What is the target? It is the catalytic subunit of molybdopterin synthase, an enzyme that helps build the molybdenum cofactor, here from a member of the Bacteroidota, and the sequence shown may be one domain of it.

Target sequence: MIDIQILESTLNTQEAIQAVSGVQCGALITFTGTVRDNTTGRKVLRLEYECYQAMALGQMKALAENALGQYNIQHISIHHRMGILIPGDIAVIIAVGSAHRADAFAACQYLIDTLKQTVPIWKKEVFTDGEVWVSAHS

Where on it does the binder sit? The site combines a helix carrying Ala54, Met55 and Gln59, the helix end at Gln117, a loop from Thr118 to Ile121, the loop residues Cys51 and Tyr52, and strand residues Glu50, Trp122, Trp133, Val134 and Ser135. It is largely greasy and aromatic, with one acidic residue, Glu50.

What is the first template? It is a 93-residue minibinder.

Starting binder sequence: MRRVAFKAILKEEFLNKDLDEVIEEFKRIFEKYAKEYSDEEFKLKSITPSKEGGIVQFRFVFEDVKDPNLKFIVQLSLLKIFGSDVIEIEEEQ

The predicted pose of the binder on its target:
């Protein structure tokens, strides 16, 4: 089962956990990516995430399908926030449900590491002294 | 309507590839996604490769851009070609 959501509202970790829960799953692993207050020593005032939703959803679904084919896991949830985020806000939640924990850990790591390499999301980093648009990898 | 430029910065390992072949592959992939995701016929003015200090860069320049989704189409195209070899994709101010 694959649950992909792109939201402008605050992400809910419990919703992602619930989506990957089930009586067949003995392990649930989650990753929560949050906004830090600095990038390479520069103070971050806010991040602004943008995507073309249909394009990003398609690539996220393909990523999740690859993980289901590669790892012995049952359920995947990927929730990504768009719009304006400040330090401490949750930008992304990845959750994985599997029978055994080793599979869930491996798949979750693969999903986080590969998301930046396959999913077109732009991030504007707004600092005290300027701003830059980059691909969303931090 | 306006000029838009992007810079893709790649890992040092990419220095071993034929940059002209990469440019031709980008054009094919970009045309595919541009037709899929936009009604605009984008005017790609130039793709300029450079190698300096062990860093490979491509600079993409578009003219008369109307569709703000261009940056996502460029990003998707670059991710399909380079994947994990991409260090950064940046829109020039």
């Amino acid at each position: 089962m694959i649950d992909i959501q792109i939201l402008e509202s605050t992400l809910n970790t419990q919703e992602a956990i619930q989506a990957v829960s089930g009586v067949q799953c003995g392990a649930l692993i989650t990753f929560t990516g949050t906004v830090r207050d600095n990038t390479t020593g520069r103070k971050v005032l806010r991040l602004e995430y943008e995507c073309y939703q249909a394009m990003a959803l398609g690539q996220m679904k393909a990523l999740a399908e690859n993980a289901l084919g590669q790892y012995n896991i049952q359920h995947i949830s990927i929730h990504h926030r768009m719009g304006i985020l400040i330090p401490g806000d949750i930008a992304v939640i990845i959750a994985v449900g599997s029978a055994h924990r080793a599979d869930a850990f491996a798949a979750c790591q693969y999903l986080i590491d590969t998301l930046k390499q396959t999913v077109p999301i732009w991030k504007k980093e707004v600092f005290t002294d300027g701003e830059v648009w980059v691909s969303a990898h931090s | 309507m306006r000029r838009v430029a992007f810079k893709a910065i790649l890992k040092e390992e990419f220095l071993n590839k034929d940059l002209d072949e990469v440019i031709e592959e980008f054009k094919r992939i970009f045309e595919k996604y541009a037709k899929e995701y936009s009604d605009e016929e984008f005017k790609l003015k130039s793709i300029t490769p450079s190698k300096e200090g062990g860093i490979v860069q491509f600079r993409f320049v578009f003219e008369d851009v109307k569709d703000p989704n261009l940056k996502f189409i460029v990003q998707l195209s670059l991710l399909k070609i380079f994947g994990s070899d991409v260090i950064e994709i940046e829109e020039e101010q």

It meets the target mainly through its third helix and fourth strand, helped by Tyr37 on its second helix and Phe6 on its first strand. Structures and outcomes alike are computed, not measured: each verdict on binding is a prediction read from a modelled interface.

Glu90, on the binder's strand 4, rests against the target's Val132. For binding to the target, is the mutant with serine in place of Glu90 an upgrade or a downgrade?

Prediction: An upgrade, of plain size, so Ser90 joins the template. The serine makes only slight contact with the target's Trp122 and Trp133. A likely reason is that a small, uncharged side chain sits more easily beside greasy residues than a glutamate does.

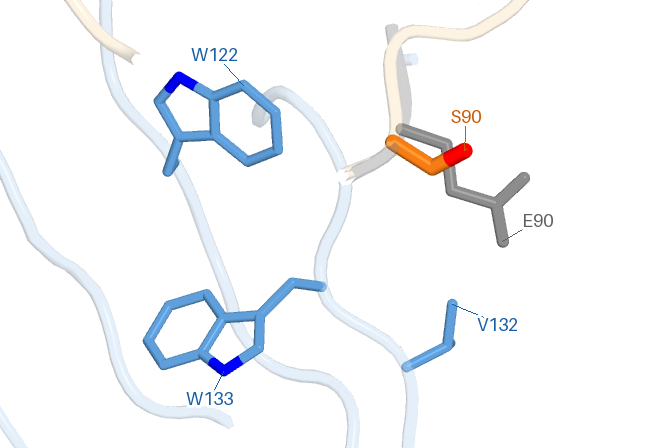
Serine in place of Glu90, with the old side chain in gray, the new one in orange and the target's Trp122, Val132 and Trp133 in blue. Here and below, any dashes link polar atoms that lie close in one sampled model; the text counts only contacts that most of the models share.

The next mutant carries two edits on the binder's helix 3: aspartate in place of Asn69, which lies against the target's Tyr52, and serine in place of Lys71, which forms a salt bridge with Glu50, packs on Trp122 and hydrogen-bonds to Trp122 through its backbone. What does this pair do to binding?

Prediction: It weakens binding, and the template stays as it was. Asp69 still meets Tyr52, and Ser71 keeps both contacts with Trp122, but the salt bridge is gone. Losing the positive charge opposite Glu50 probably hurts, though the pair doesn't show which edit matters more.

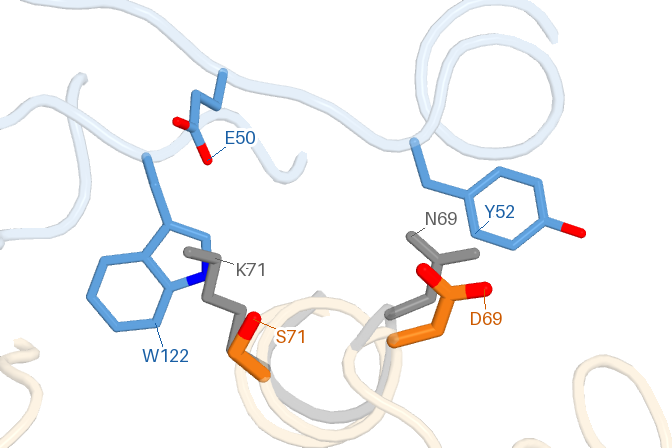
Aspartate in place of Asn69 and serine in place of Lys71, near the target's Glu50, Tyr52 and Trp122.

Ala34, on the binder's helix 2, has no steady contact with the target. Ile89, on strand 4, packs on Trp122 and Ser135 and pairs backbone to backbone with Ser135. With leucine in place of Ala34 and glutamate in place of Ile89, does the mutant bind the target more tightly than the template does?

Prediction: No, far less tightly; the template is unchanged. Leu34 still finds no steady contact, while Glu89 only grazes Trp122 and Trp133 and loses the pairing with Ser135. A charged side chain is probably a poor replacement for a greasy one against tryptophan, although the edits aren't separated here.

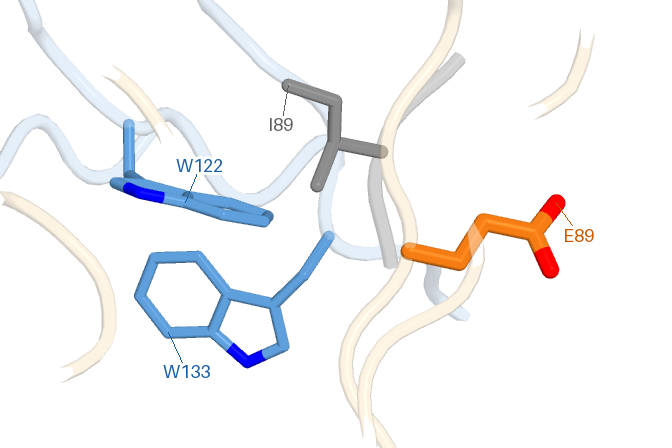
Glutamate in place of Ile89, with the old binder laid onto the new pose, near the target's Trp122 and Trp133.

Tyr37, on helix 2, packs on the target's Tyr52 and Met55, and Lys71 holds its salt bridge with Glu50 and its contacts with Trp122. Is the mutant with histidine in place of Tyr37 and glutamate in place of Lys71 an upgrade or a downgrade?

Prediction: A downgrade, and a large one, so neither edit is kept. The model can't place this mutant reliably, so there are no new contacts to read. Glutamate would set like charge against Glu50, a plausible problem, but the histidine may share the blame.

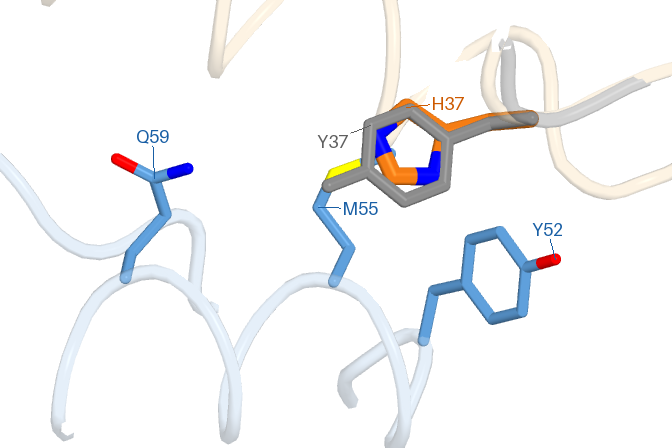
Histidine in place of Tyr37, laid onto the earlier design's pose, near the target's Tyr52, Met55 and Gln59.

Ile73, on helix 3, makes only light contact with the target's Met55. What does arginine in place of Ile73 do to binding?

Prediction: It weakens binding severely, and the template keeps Ile73. No dependable placement on the target emerges. Since this is a lone edit, the loss belongs to it; a long, charged side chain probably fits badly where a greasy one sat.

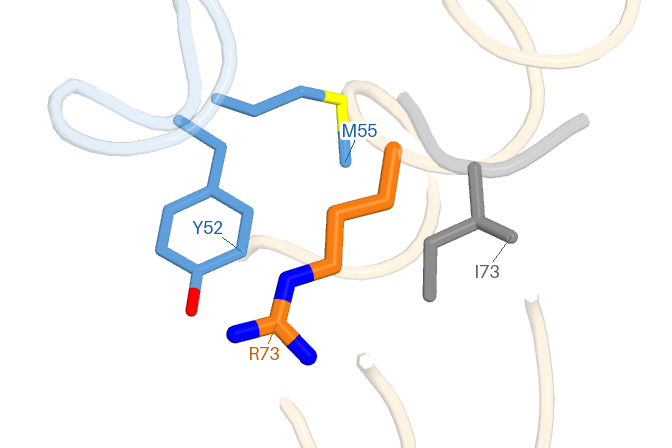
Arginine in place of Ile73, laid onto the earlier design's pose, near the target's Tyr52 and Met55.

Ser84, in a binder loop, packs on the target's Gln117, and Glu91, on strand 4, packs on Trp122. With glycine in place of Ser84 and arginine in place of Glu91, does the mutant bind the target more tightly than the template does?

Prediction: Yes, more tightly, by a plain margin, so Gly84 and Arg91 enter the template. Gly84 has little left to touch Gln117 with, but Arg91 packs on both Trp122 and Trp133 and pairs backbone to backbone with Trp133. Gln75 also gains a hydrogen bond to Ser135. Positive charge probably suits a site containing Glu50 better than negative charge does, though the two edits aren't tested apart.

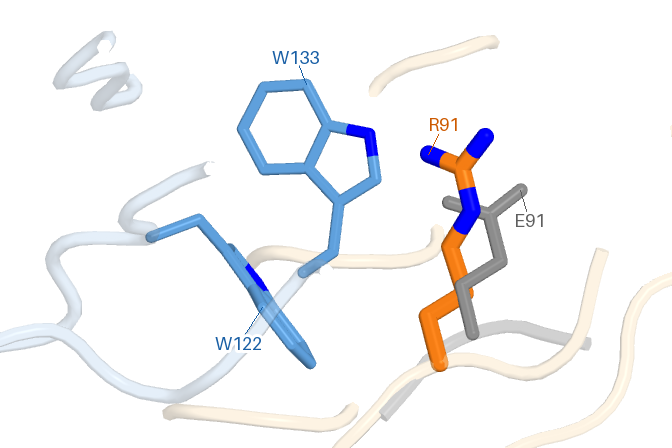
Arginine in place of Glu91, near the target's Trp122 and Trp133.

Tyr37 still packs on Tyr52 and Met55, and Lys71 still bridges to Glu50 and meets Trp122. Is the mutant with methionine in place of Tyr37 and tryptophan in place of Lys71 an upgrade or a downgrade?

Prediction: A downgrade, again a large one; the template stands. The modelled complex is too uncertain to give contacts. Tryptophan can't replace lysine's charge opposite Glu50, which may contribute, but the methionine could matter as much.

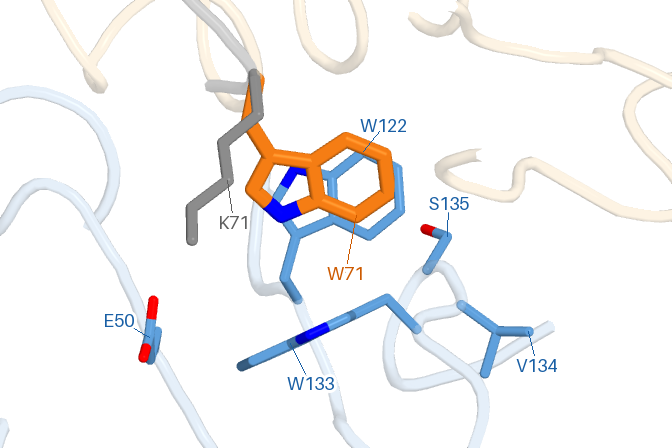
Tryptophan in place of Lys71, laid onto the earlier design's pose, near the target's Glu50, Trp122, Trp133, Val134 and Ser135.

Phe72, on helix 3, packs on Glu50, Cys51, Tyr52, Met55 and Trp122, and Leu79, on the same helix, packs on Gln117 and Thr118. What does the mutant with tyrosine in place of Phe72 and isoleucine in place of Leu79 do to binding?

Prediction: It weakens binding greatly, and the template is kept. Yet Tyr72 retains every packing contact and adds a hydrogen bond to Glu50, and Ile79 touches the same residues as before. Elsewhere, Gln75 loses its hydrogen bond to Ser135 and Lys80 loses one to Gln59. These changes don't clearly explain so large a drop; an added polar hydroxyl in a greasy setting is one possible cost.

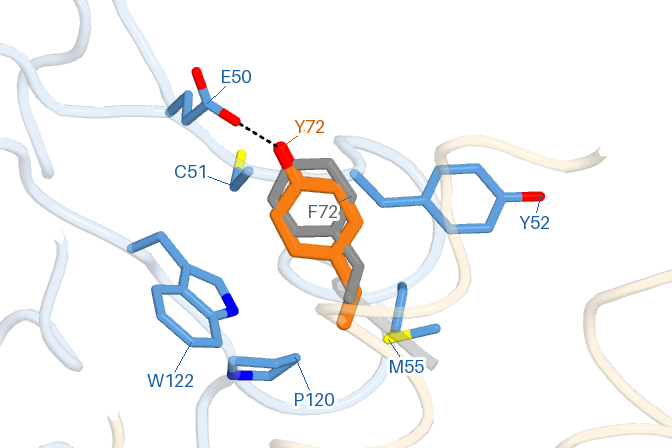
Tyrosine in place of Phe72, near the target's Glu50, Cys51, Tyr52, Met55, Pro120 and Trp122.

Phe14, on the binder's helix 1, makes no steady contact with the target. Gln75, on helix 3, packs on Pro120, Ile121 and Trp122 and hydrogen-bonds to the backbone of Ile121 and to Trp122 and Ser135. With glutamate in place of Phe14 and phenylalanine in place of Gln75, does the mutant bind the target more tightly than the template does?

Prediction: No, far less tightly, and both edits are dropped. Phe75 packs on the same three residues and on Ser135, but it can't form the glutamine's side-chain hydrogen bonds, which is a likely part of the loss. Arg91 also loses its backbone pairing with Trp133. The Phe14 edit may contribute too.

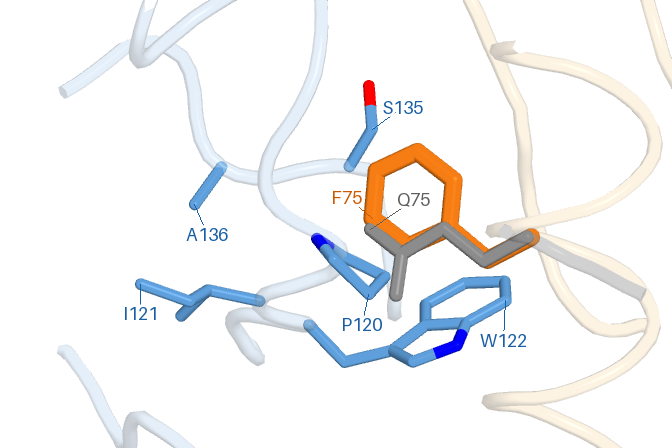
Phenylalanine in place of Gln75, near the target's Pro120, Ile121, Trp122, Ser135 and Ala136.

Ile89 packs on Trp122 and Ser135 and pairs with the backbone of Ser135. Is the mutant with valine in place of Ile89, and nothing else changed, an upgrade or a downgrade?

Prediction: A downgrade, and a large one for so small an edit; Ile89 stays. Val89 keeps Trp122 and the backbone pairing but no longer packs on Ser135, and Gln75 loses its hydrogen bond there. The shorter side chain probably fills the space less well.

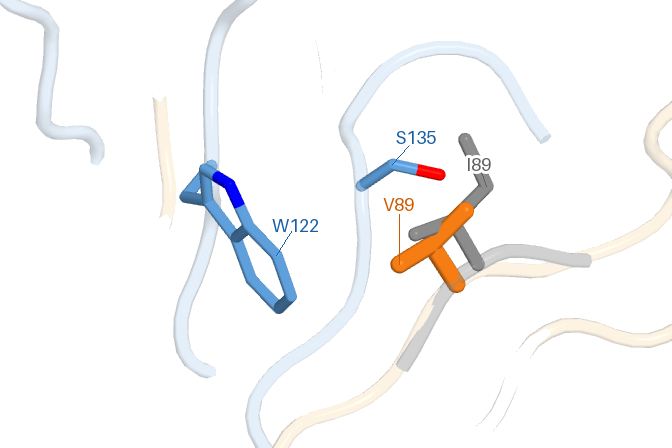
Valine in place of Ile89, near the target's Trp122 and Ser135.

What does the same valine in place of Ile89 do to binding when isoleucine also stands in place of Tyr37, the residue that packs on Tyr52 and Met55?

Prediction: It weakens binding severely, so the template doesn't move. Ile37 still reaches Tyr52 and Met55, but Phe72 loses Met55, Gln75 loses Ile121 and its bond to Ser135, and Val89 again misses Ser135. The valine alone is already predicted to be very costly, so this pair says little about isoleucine at 37.

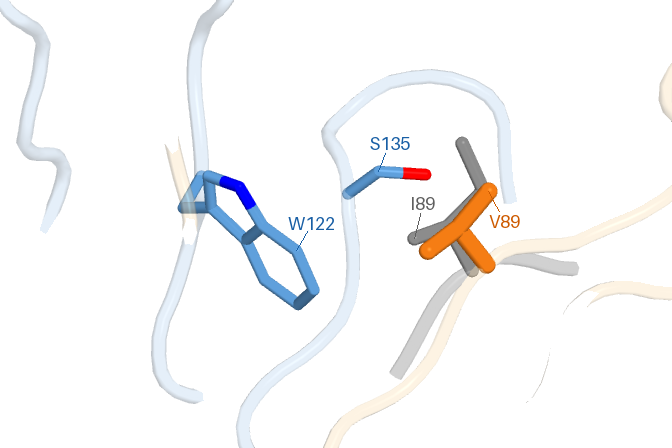
Valine in place of Ile89, in the mutant that also carries isoleucine in place of Tyr37, near the target's Trp122 and Ser135.

Phe72 covers Glu50, Cys51, Tyr52, Met55 and Trp122, while Gly83, in a loop, only brushes Gln117. With valine in place of Phe72 and asparagine in place of Gly83, does the mutant bind the target more tightly than the template does?

Prediction: No, far less tightly; the template is retained. The model offers no trustworthy arrangement of the two proteins. Valine is much smaller than phenylalanine and has no ring, which may matter, but the loop edit is a suspect as well.

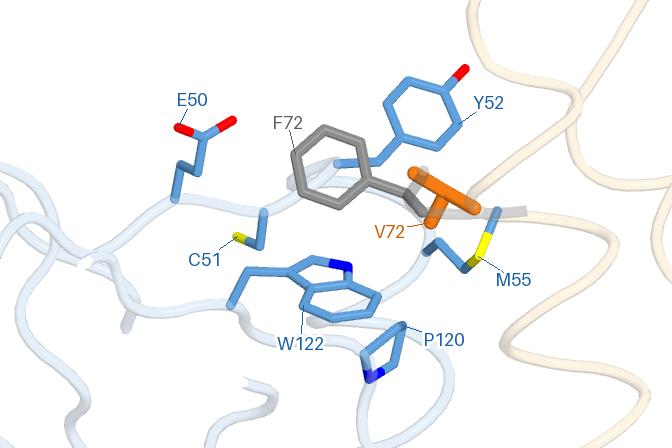
Valine in place of Phe72, near the target's Glu50, Cys51, Tyr52, Met55, Pro120 and Trp122.

Phe6, on strand 1, packs on Trp122, and Leu76, on helix 3, packs on Met55, Gln59 and Pro120. Is the mutant with valine in place of both Phe6 and Leu76 an upgrade or a downgrade?

Prediction: An upgrade, and a large one, so Val6 and Val76 join the template. Val6 hardly meets Trp122, while Val76 holds all three of leucine's contacts. Asn69 gains Tyr52, but Lys71 loses its packing on Trp122 and Lys80 its hydrogen bond to Gln59. The contacts don't account for the gain, and the two edits can't be credited separately.

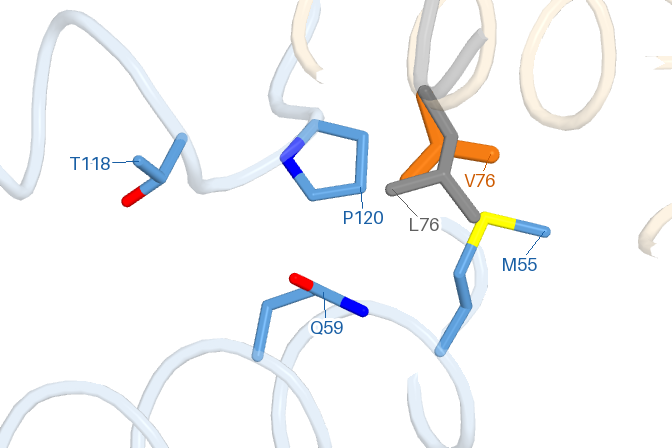
Valine in place of Leu76, near the target's Met55, Gln59, Thr118 and Pro120.

Tyr37 packs on Tyr52 and Met55. What does leucine in place of Tyr37, as a lone edit, do to binding?

Prediction: It weakens binding drastically, and Tyr37 remains. No reliable pose is found. Leucine is greasy but lacks tyrosine's aromatic ring and hydroxyl, so greasiness alone is probably not enough here.

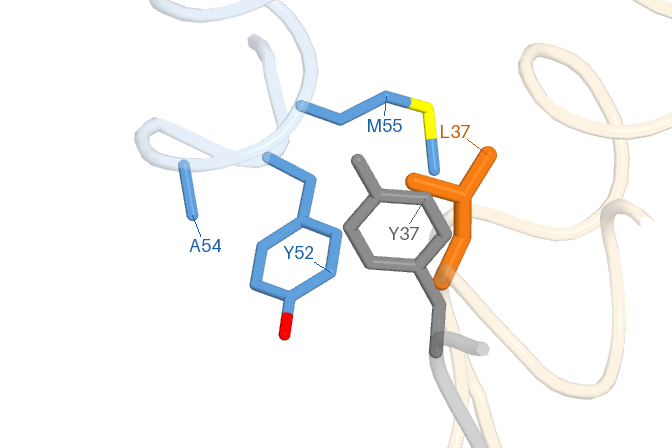
Leucine in place of Tyr37, laid onto the earlier design's pose, near the target's Tyr52, Ala54 and Met55.

Phe72 still packs on Glu50, Cys51, Tyr52, Met55 and Trp122, and Gly83 still lies lightly by Gln117. With arginine in place of Phe72 and asparagine in place of Gly83, does the mutant bind the target more tightly than the template does?

Prediction: No, far less tightly, and neither edit survives. The position of the binder on the target is left unsettled. A charged side chain is probably a poor stand-in for phenylalanine among greasy neighbors, despite Glu50 nearby, but asparagine at 83 clouds the verdict.

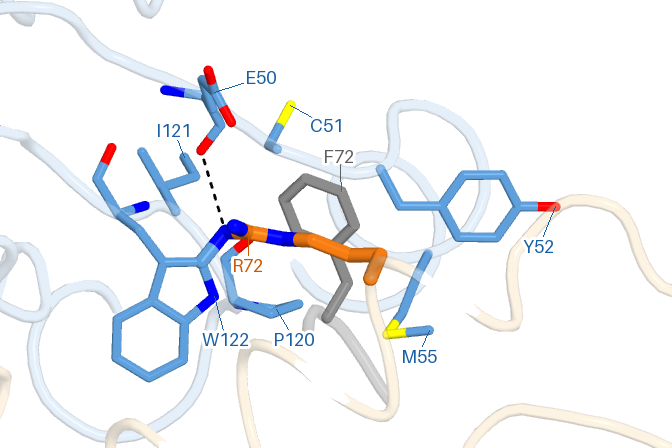
Arginine in place of Phe72, near the target's Glu50, Cys51, Tyr52, Met55, Pro120, Ile121 and Trp122.

Lys71 and Arg91 now both form salt bridges with Glu50. Lys71 also hydrogen-bonds to Trp122 through its backbone, and Arg91 packs on Trp122 and Trp133 and pairs with the backbone of Trp133. Is the mutant with phenylalanine in place of Lys71 and glutamine in place of Arg91 an upgrade or a downgrade?

Prediction: A downgrade, a large one; the template keeps both charged residues. The model no longer settles on a credible complex. The edits remove both positive charges facing Glu50, a likely cause, though their separate shares are unknown.

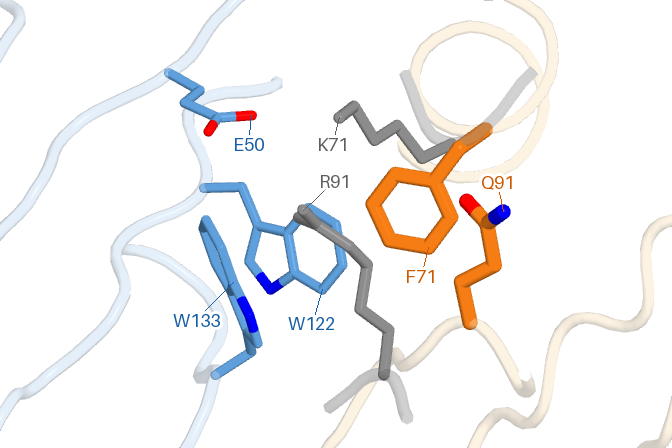
Phenylalanine in place of Lys71 and glutamine in place of Arg91, near the target's Glu50, Trp122 and Trp133.

Phe72 keeps its five packing partners, and Ser90 lies lightly against Trp122, Trp133 and Val134. What does the mutant with leucine in place of Phe72 and alanine in place of Ser90 do to binding?

Prediction: It weakens binding heavily, and the template holds. No pose can be trusted here either. Leucine is greasy but has no aromatic ring, a plausible shortfall, while the alanine's effect can't be separated out.

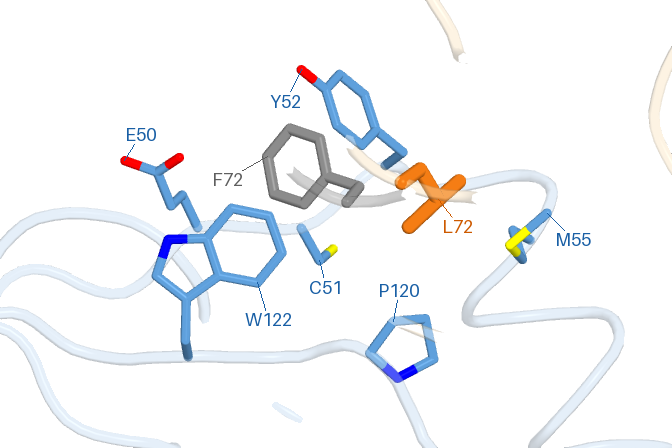
Leucine in place of Phe72, near the target's Glu50, Cys51, Tyr52, Met55, Pro120 and Trp122.

Gly83 barely reaches Gln117. With valine in place of Gly83 and no other edit, does the mutant bind the target more tightly than the template does?

Prediction: No, far less tightly, so Gly83 stays. The placement becomes unreliable. The old contact was too slight to explain this; valine's added bulk, in a loop where glycine has no side chain, is a likely cause.

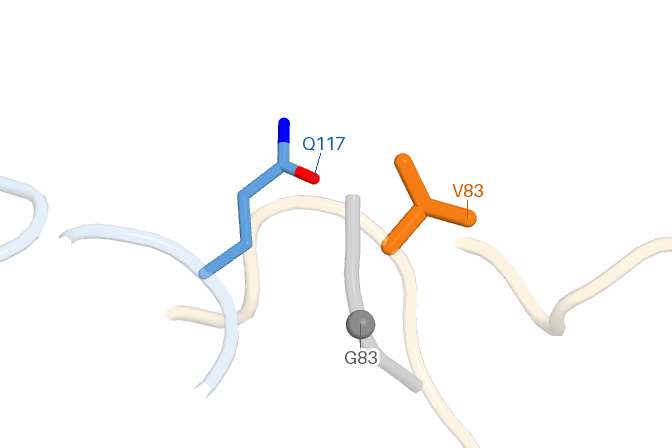
Valine in place of Gly83, near the target's Gln117.

Which design is best overall? It is the template that carries Val6, Val76, Gly84, Ser90 and Arg91, predicted to bind far better than the starting design, with a confidently modelled interface.

Final binder sequence: MRRVAVKAILKEEFLNKDLDEVIEEFKRIFEKYAKEYSDEEFKLKSITPSKEGGIVQFRFVFEDVKDPNLKFIVQVSLLKIFGGDVIEISREQ

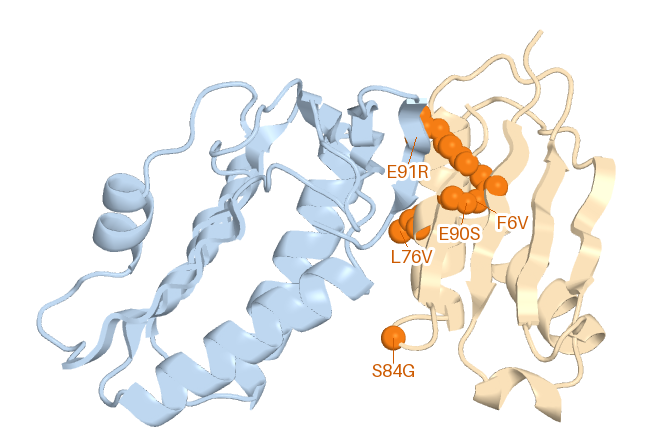
The whole final complex, with the target in pale blue, the binder in pale orange and the side chains that differ from the start as orange spheres.

What, then, does this target want from a binder? The predictions favor a greasy and aromatic core framed by positive charge. Ile89 is the clearest case: even valine alone is predicted to cost a great deal. Tyr37, over Tyr52 and Met55, also looks hard to replace, since leucine alone fails and no other substitute does well in company. Phe72 is best left as phenylalanine, though every edit there came with another. Position 73 favors isoleucine over arginine, and position 83 favors glycine over valine.

Around Glu50, the predictions favor lysine at 71 and arginine at 91, and a binder should avoid giving up those charges, with the caution that both positions were only edited in pairs. Gln75 seems worth keeping for its hydrogen bonds, on similarly shared evidence. At position 90, small serine is favored over glutamate. Valines at 6 and 76 are favored together, for reasons the contacts leave open.